The target was Mini-ribonuclease 3 from Abyssicoccus albus.

Target sequence: MNEYNILTLAFMGDSVYDLYVRHHVIKSLKAKPNALQREATIYVSAKSQSKTAQYLIDSNFLNEDELDIFKRGKNAKIHSKAKNASVMDYRMSTGFEAVLGSLYMSHQIERLEQIVIHSIEYVEQEVK

Starting minibinder: MSAIARLFEELAESLESKGVPPDDKIAKFYEVLKEMRLNNVDDDEVDEFRGYAKEYAAKYLAQ

Predicted complex (target, then binder):
Amino acid sequence: MNEYNILTLAFMGDSVYDLYVRHHVIKSLKAKPNALQREATIYVSAKSQSKTAQYLIDSNFLNEDELDIFKRGKNAKIHSKAKNASVMDYRMSTGFEAVLGSLYMSHQIERLEQIVIHSIEYVEQEVK
Amino acid sequence: MSAIARLFEELAESLESKGVPPDDKIAKFYEVLKEMRLNNVDDDEVDEFRGYAKEYAAKYLAQ
Repeated sequence: MNEYNILTLAFMGDSVYDLYVRHHVIKSLKAKPNALQREATIYVSAKSQSKTAQYLIDSNFLNEDELDIFKRGKNAKIHSKAKNASVMDYRMSTGFEAVLGSLYMSHQIERLEQIVIHSIEYVEQEVK
Repeated sequence: MSAIARLFEELAESLESKGVPPDDKIAKFYEVLKEMRLNNVDDDEVDEFRGYAKEYAAKYLAQ
């Protein structure tokens, strides 16, 4: 069990997911350098992560501990006032990243990869 | 020094002067990063701030 701040876990999850997505778009989609960020954004945007998180929850893909961490991340207070963005999408994305960060920091790499792979597959089904 | 480097340095100094533990500093950097993204700050500037935050986190989490 991690003793880190939930937002520190979300920070780590942001980096972890970004790494896996970039690996995927380079290796599997053959994205060129000038398209890399655009292709990655399809997966890592707050809106995409929000939809992905909802899918994982609705399909019961997350276990009880992971769902608890998700809720803690989703409900963490963020001081900023968003002007033109969905606050719920950012809350959902924070919960998603907290789960990934928690698994990474607790060395549960196999489970982390299961969730990441399933998430990428979901996004690709939605884009097609 | 870029404006983003100055922003990060000022934030880090402020948190240090208040005695904020490293774990809570990392959480605050993440909050600022999310705020930058919500306000449509340029991707290059977001990536610069993120880089400084990652360097800080790597240093303290590795110890």

Every structure here was computed, and every verdict on binding came from a prediction about the interface rather than a measurement.

The first mutant combined A27R, K28L and L38Q, and was predicted to bind much more weakly than the starting design, our initial baseline. Binder A27 had sat against target N5 and L7, L38 had rested on target A82 and Y90, and K28 had no steady partner. The mutant could not be placed reliably. Crowding by arginine or loss of hydrophobic contact could have contributed, but the substitutions could not be separated.

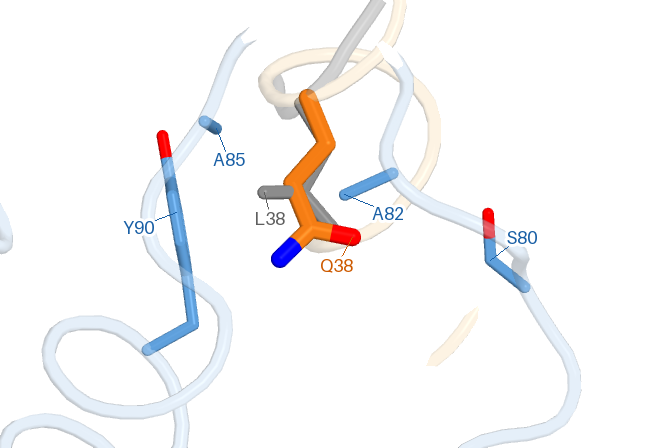
L38Q, laid onto the earlier design's pose near target S80, A82, A85 and Y90, with the old side chain gray, the new one orange and target residues blue. Only one of the repeated predictions is pictured each time, with dashes for its possible hydrogen bonds; only those that persist from model to model count as bonds in the text.

D23V gave a poorer predicted binder. The aspartate, in the binder's second helix, had lain against target Y4 and N5 and hydrogen-bonded to T8 and the N5 backbone. Valine's side chain cannot make such bonds, which may explain why no dependable binding arrangement emerged.

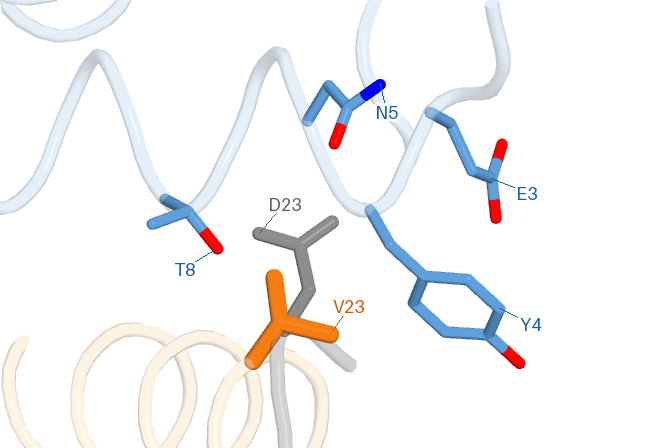
D23V beside target E3, Y4, N5 and T8.

With I26E and E35R together, predicted affinity was far lower. Binder I26 had covered target T8 and F11, while E35 had touched S80. The new contacts were uncertain, but a charge against the F11 ring was a plausible liability, as was the charge reversal beside the S80 loop.

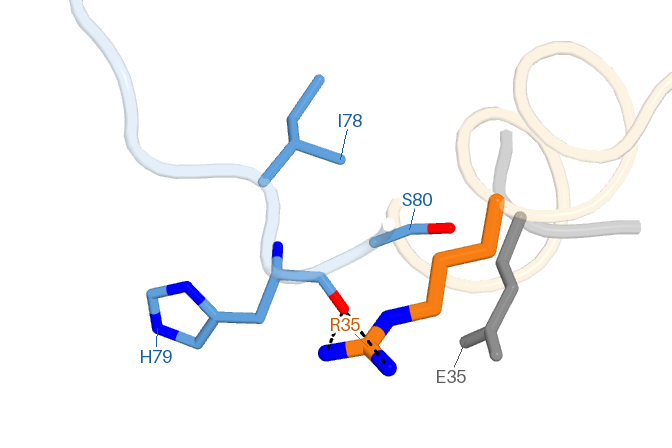
E35R near target I78, H79 and S80.

K28L on its own was predicted to be deleterious. The lysine had made no consistent contact with the target, yet the mutant's position became uncertain. The contacts offered no explanation.

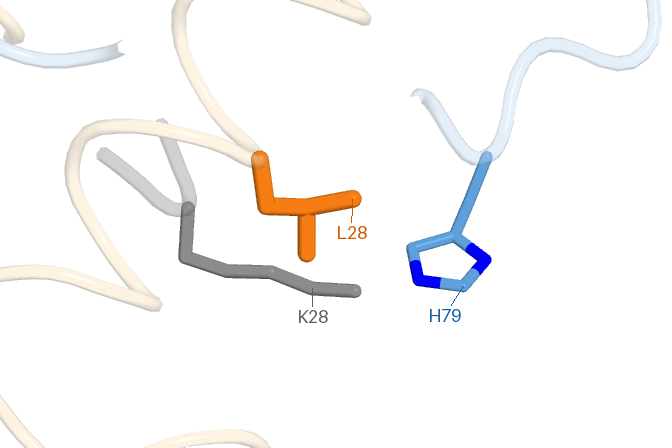
K28L near target H79.

L38M was predicted to bind much more tightly. Methionine kept leucine's contacts with target A82 and Y90 and also reached S80 and V87. Elsewhere, binder Y30 met target T94, and the R37 backbone hydrogen-bonded to Y90. A flexible, unbranched side chain probably fitted this loop and helix junction better. This mutant became the baseline.

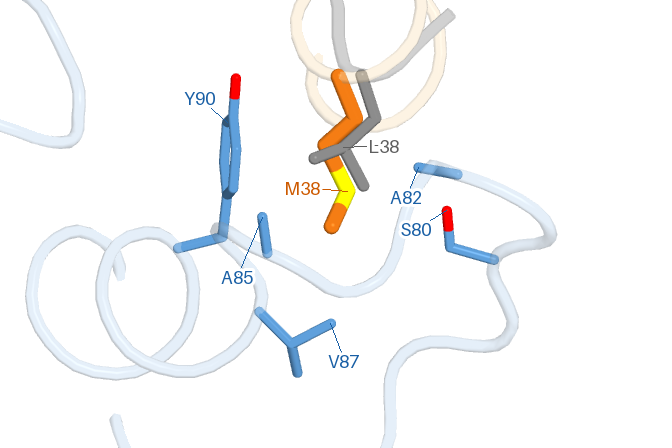
L38M among target S80, A82, A85, V87 and Y90.

Next came E35D, a better predicted binder. Glutamate had only grazed target H79 and S80, whereas aspartate sat against S80 and hydrogen-bonded to it, suggesting that the shorter reach suited the loop here. Binder K34 gained contact with target Y90, although M38 lost V87. The substitution was kept.

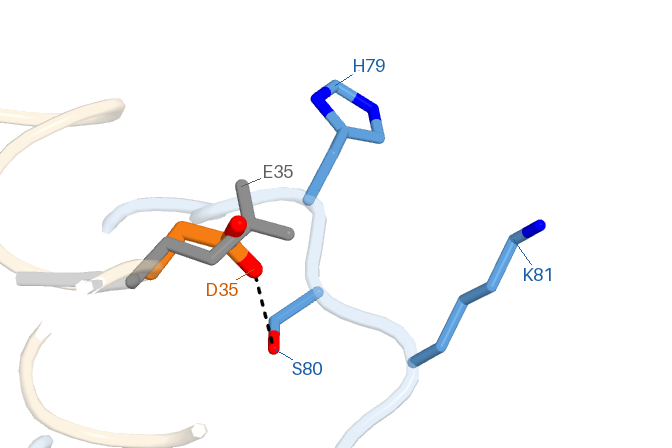
E35D beside target H79, S80 and K81.

For I26V, D47R and R50K combined, predicted affinity was higher. Valine preserved the packing on target T8 and F11, and binder L33 now reached F11 too. In the third helix, position 47 gave up a salt bridge to target R22 and merely brushed Q37. K50 retained the bridge to target D14, lost the one to D18, and avoided arginine's close approach to the positive R22. Relief of that repulsion may have helped, but no substitution could be credited alone. All three entered the baseline.

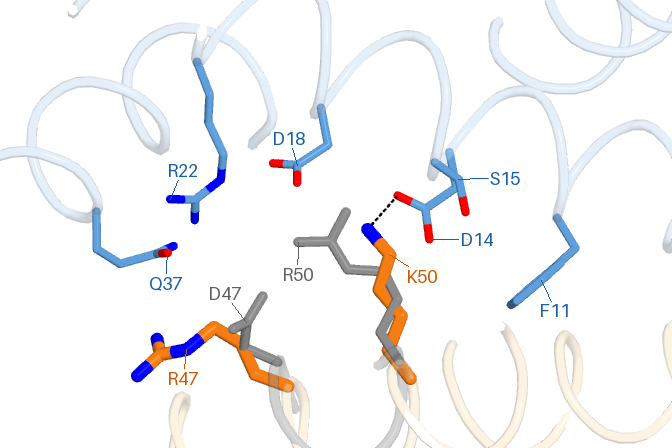
R50K and D47R with target F11, D14, S15, D18, R22 and Q37.

The pair E31N and K50R made a much poorer predicted binder. Binder E31 had leaned on target L7 and I78 and hydrogen-bonded to H79; the shorter asparagine hardly reached them. Binder K34 also lost its contacts with I78 and Y90. R50 recovered the bridge to target D18 but again approached R22. A looser hold on the H79 loop, charge repulsion, or both could have been responsible.

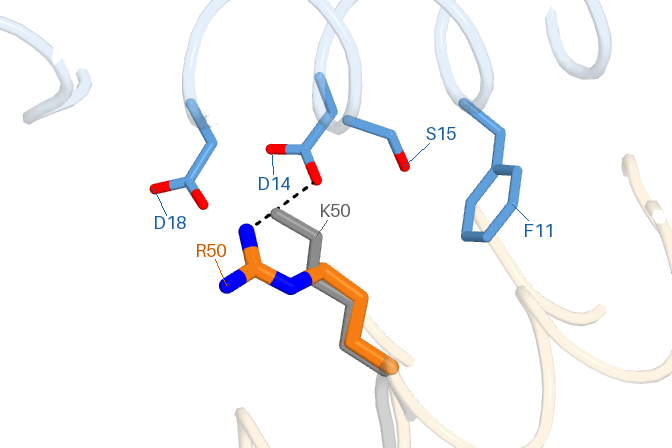
K50R near target F11, D14, S15 and D18.

A27H was predicted to be strongly deleterious. Alanine had nestled against target N5 and L7, with its backbone hydrogen-bonded to T8. The mutant had no trustworthy modelled placement. As with the earlier arginine, the likely problem was too much bulk where the binder's helix ran close to the target.

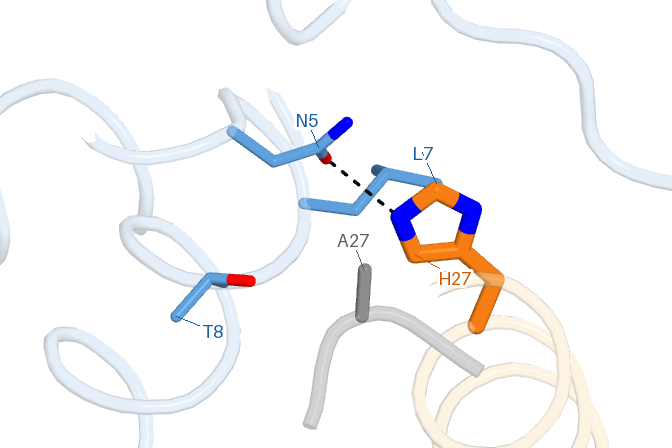
A27H against target N5, L7 and T8.

A mutant carrying Y30M, E31V and R37H was predicted to bind far more weakly. Methionine still touched target L7, A10 and F11 but lost tyrosine's hydrogen bonds to T94 and E97. Valine gave up the bond to target H79, and histidine stayed on Y90 without arginine's salt bridge to D14. Together, these polar losses probably outweighed the packing that remained.

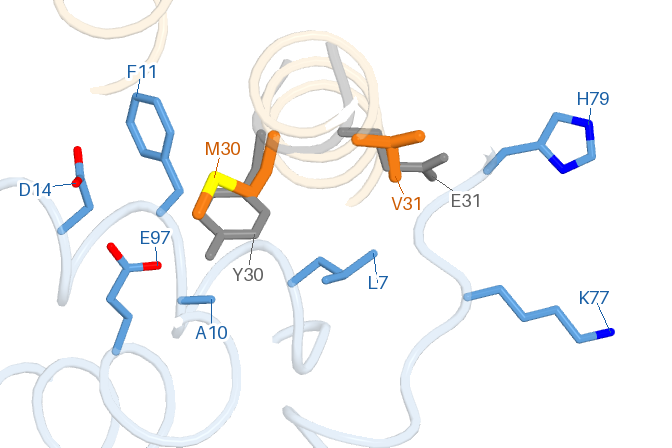
Y30M and E31V with target L7, A10, F11, D14, K77, H79 and E97.

R37V alone left predicted affinity much lower. Arginine had bridged to target D14 and lain against Y90, which also hydrogen-bonded to its backbone. Valine offered neither the reach nor the charge, and the complex could not be modelled with confidence. Together with the histidine mutant, this suggested that the D14 bridge mattered.

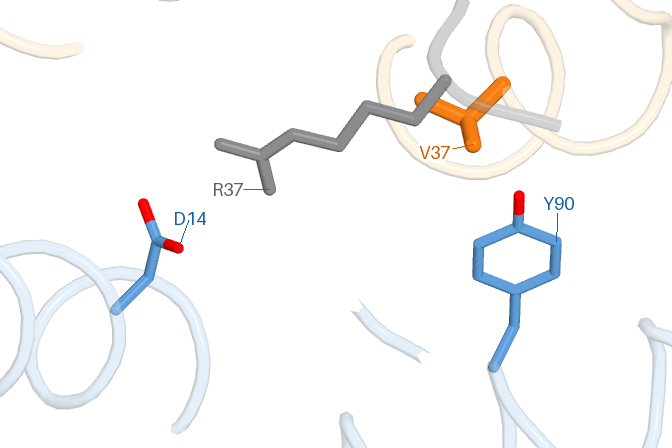
R37V near target D14 and Y90.

Introducing K34M and K54L was predicted to be beneficial. M34 kept lysine's packing on target I78 and Y90 while giving up a hydrogen bond to S93 and a salt bridge to E97. L54, like the lysine before it, rested on target F11. Binder R47 gained a hydrogen bond to target Q37, and K50 settled against D14 and S15. Nonpolar side chains may have covered these patches without the cost of partly burying a charge, though their separate effects were unknown. The pair joined the baseline.

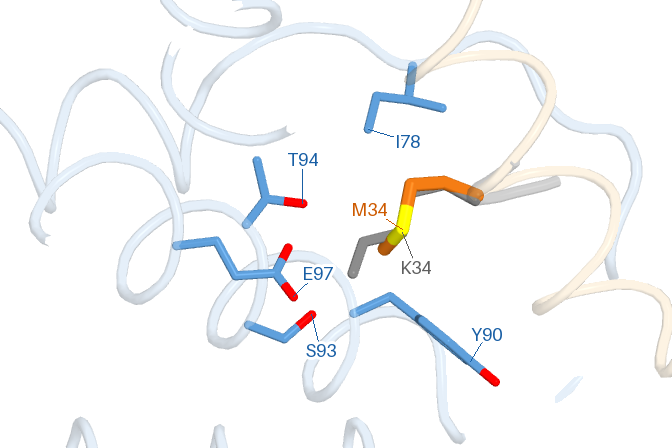
K34M among target I78, Y90, S93, T94 and E97.

The combination V26I, D35E and K50R left predicted affinity about the same. Isoleucine covered target T8 and F11 as valine had, and E35 lost the hydrogen bond to S80. R50 bridged target D14 and D18 and touched F11, but came near R22. The effects may have been small or may have cancelled. Arginine's tolerance here cast more suspicion on E31N in the earlier pair, albeit on a different baseline. Nothing was carried forward.

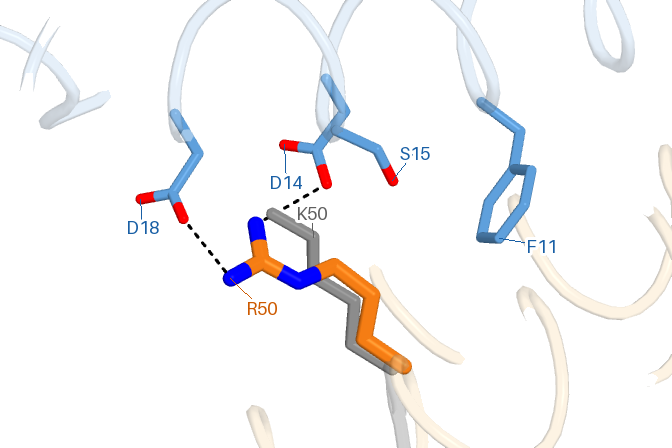
K50R with target F11, D14, S15 and D18.

M34E was predicted to bind more weakly. Glutamate touched target H79 but abandoned methionine's contacts with I78 and Y90, and brought a negative charge close to D14 and E97. Lost packing and repulsion were both likely costs at a site that had accommodated lysine and methionine.

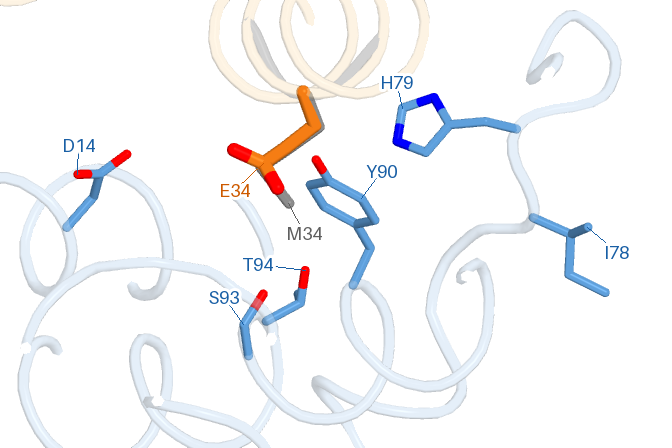
M34E near target D14, I78, H79, Y90, S93 and T94.

L33I with L54H produced a poorer predicted binder. Both positions still touched target F11, but binder K50 lost its packing on D14 and S15 and its salt bridge to D18. Branching near the backbone at 33, or a polar ring at 54, may have changed how the helices sat around F11.

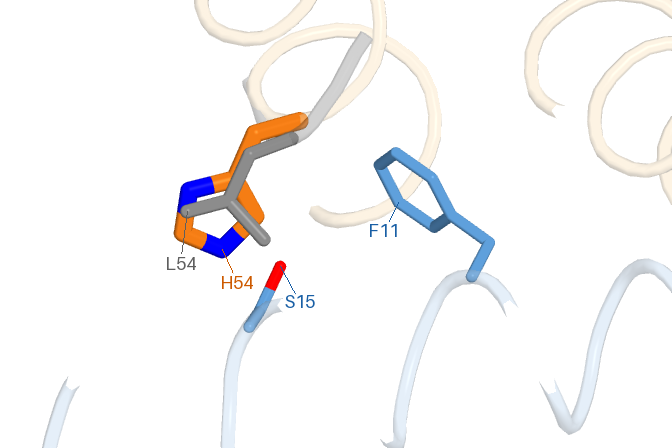
L54H beside target F11 and S15.

Predicted affinity was lower for M38K, R47M and A53V together. K38 stayed on target Y90 but lost the backbone hydrogen bond that M38 had made to N84. M47 touched target Q37 without hydrogen-bonding, and V53 remained on F11. Binder M34 and D35 also lost packing on target I78 and S80, so a disturbed fit along that loop was one possible cause.

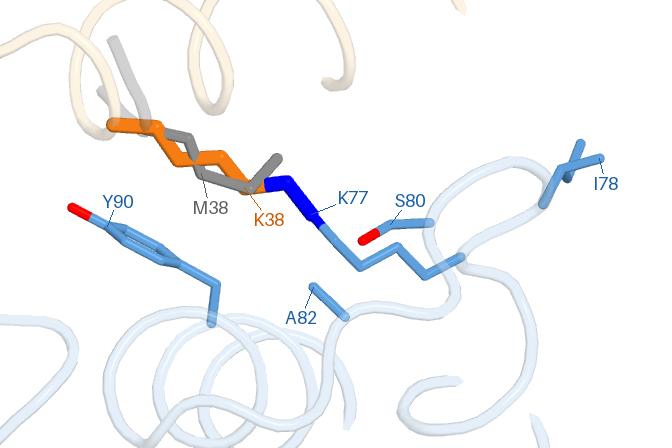
M38K near target K77, I78, S80, A82 and Y90.

A12S, in the binder's first helix, was predicted to be neutral. Neither alanine nor serine steadily touched the target. The hydrogen bond from binder R47 to target Q37 disappeared, suggesting that it contributed little. The baseline was unchanged.

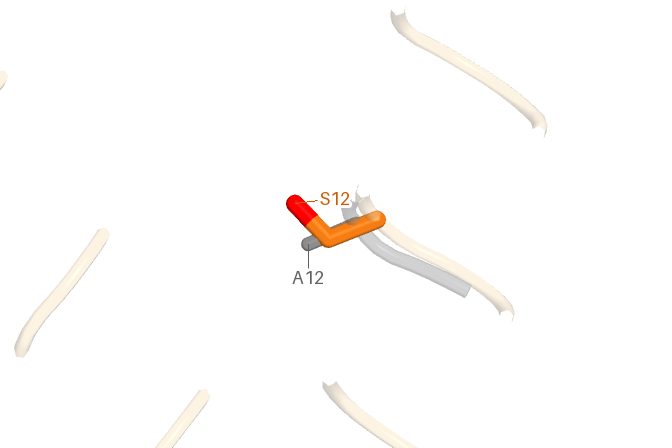
A12S, with no target residue close enough to be drawn.

D35E by itself was predicted to bind about as tightly as the baseline. Glutamate still touched target S80 but no longer hydrogen-bonded to it, and the binder's R47 bond to Q37 and K50 bridge to D18 also lapsed. Aspartate stayed, although its earlier advantage apparently depended on the surrounding sequence.

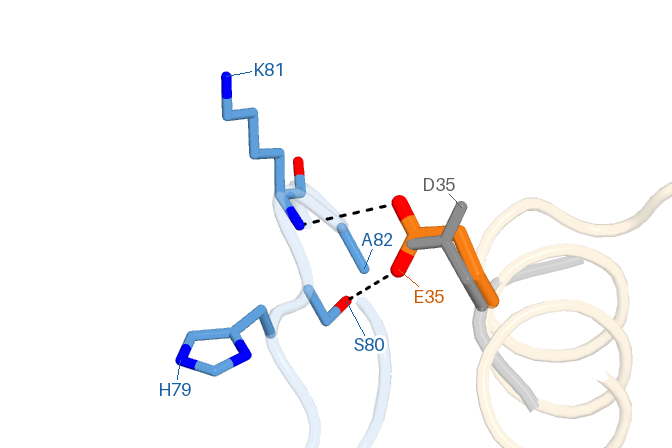
D35E beside target H79, S80, K81 and A82.

Y30F was predicted to be deleterious. The ring still lay against target L7, A10 and F11 and now touched D14, but without the hydroxyl it lost the hydrogen bonds to T94 and E97. Binder E31 also slipped off L7. The hydroxyl probably helped anchor the ring, consistent with the mutant that had methionine here.

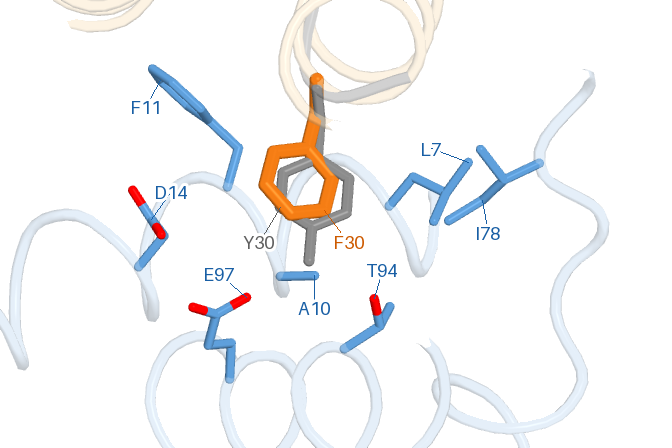
Y30F among target L7, A10, F11, D14, I78, T94 and E97.

The best design overall carried I26V, K34M, E35D, L38M, D47R, R50K and K54L. It had a confidently modelled interface and was predicted to bind much more tightly than the starting design.

Final sequence: MSAIARLFEELAESLESKGVPPDDKVAKFYEVLMDMRMNNVDDDEVREFKGYALEYAAKYLAQ

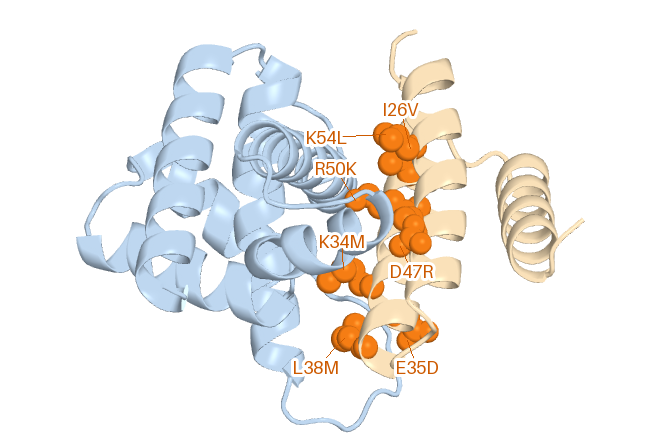
The final complex, with the target pale blue, the binder pale orange and side chains that differ from the start as orange spheres.

The predictions favor a binder whose second helix carries most of the interface, with nonpolar packing flanked by well-placed polar groups. Target F11 suits a hydrophobic surround, supplied here by binder V26, L33, A53, L54 and A57. The patch around target I78 and Y90 suits methionine at binder positions 34 and 38, with the clearest evidence at 38. The favored polar anchors are binder D23 at target N5 and T8, Y30 at T94 and E97, and R37 at D14. Binder E31 beside the H79 loop also looks worth keeping, although it was never changed alone.

There appears to be some freedom between valine and isoleucine at binder position 26, aspartate and glutamate at 35, and lysine and arginine at 50, facing target D14 and D18. The predictions argue against bulk at 27, a negative charge at 34, and stripping the polar groups from 23, 30 or 37. They also disfavor leucine at 28, a reminder that a position without steady target contact is not always free to change.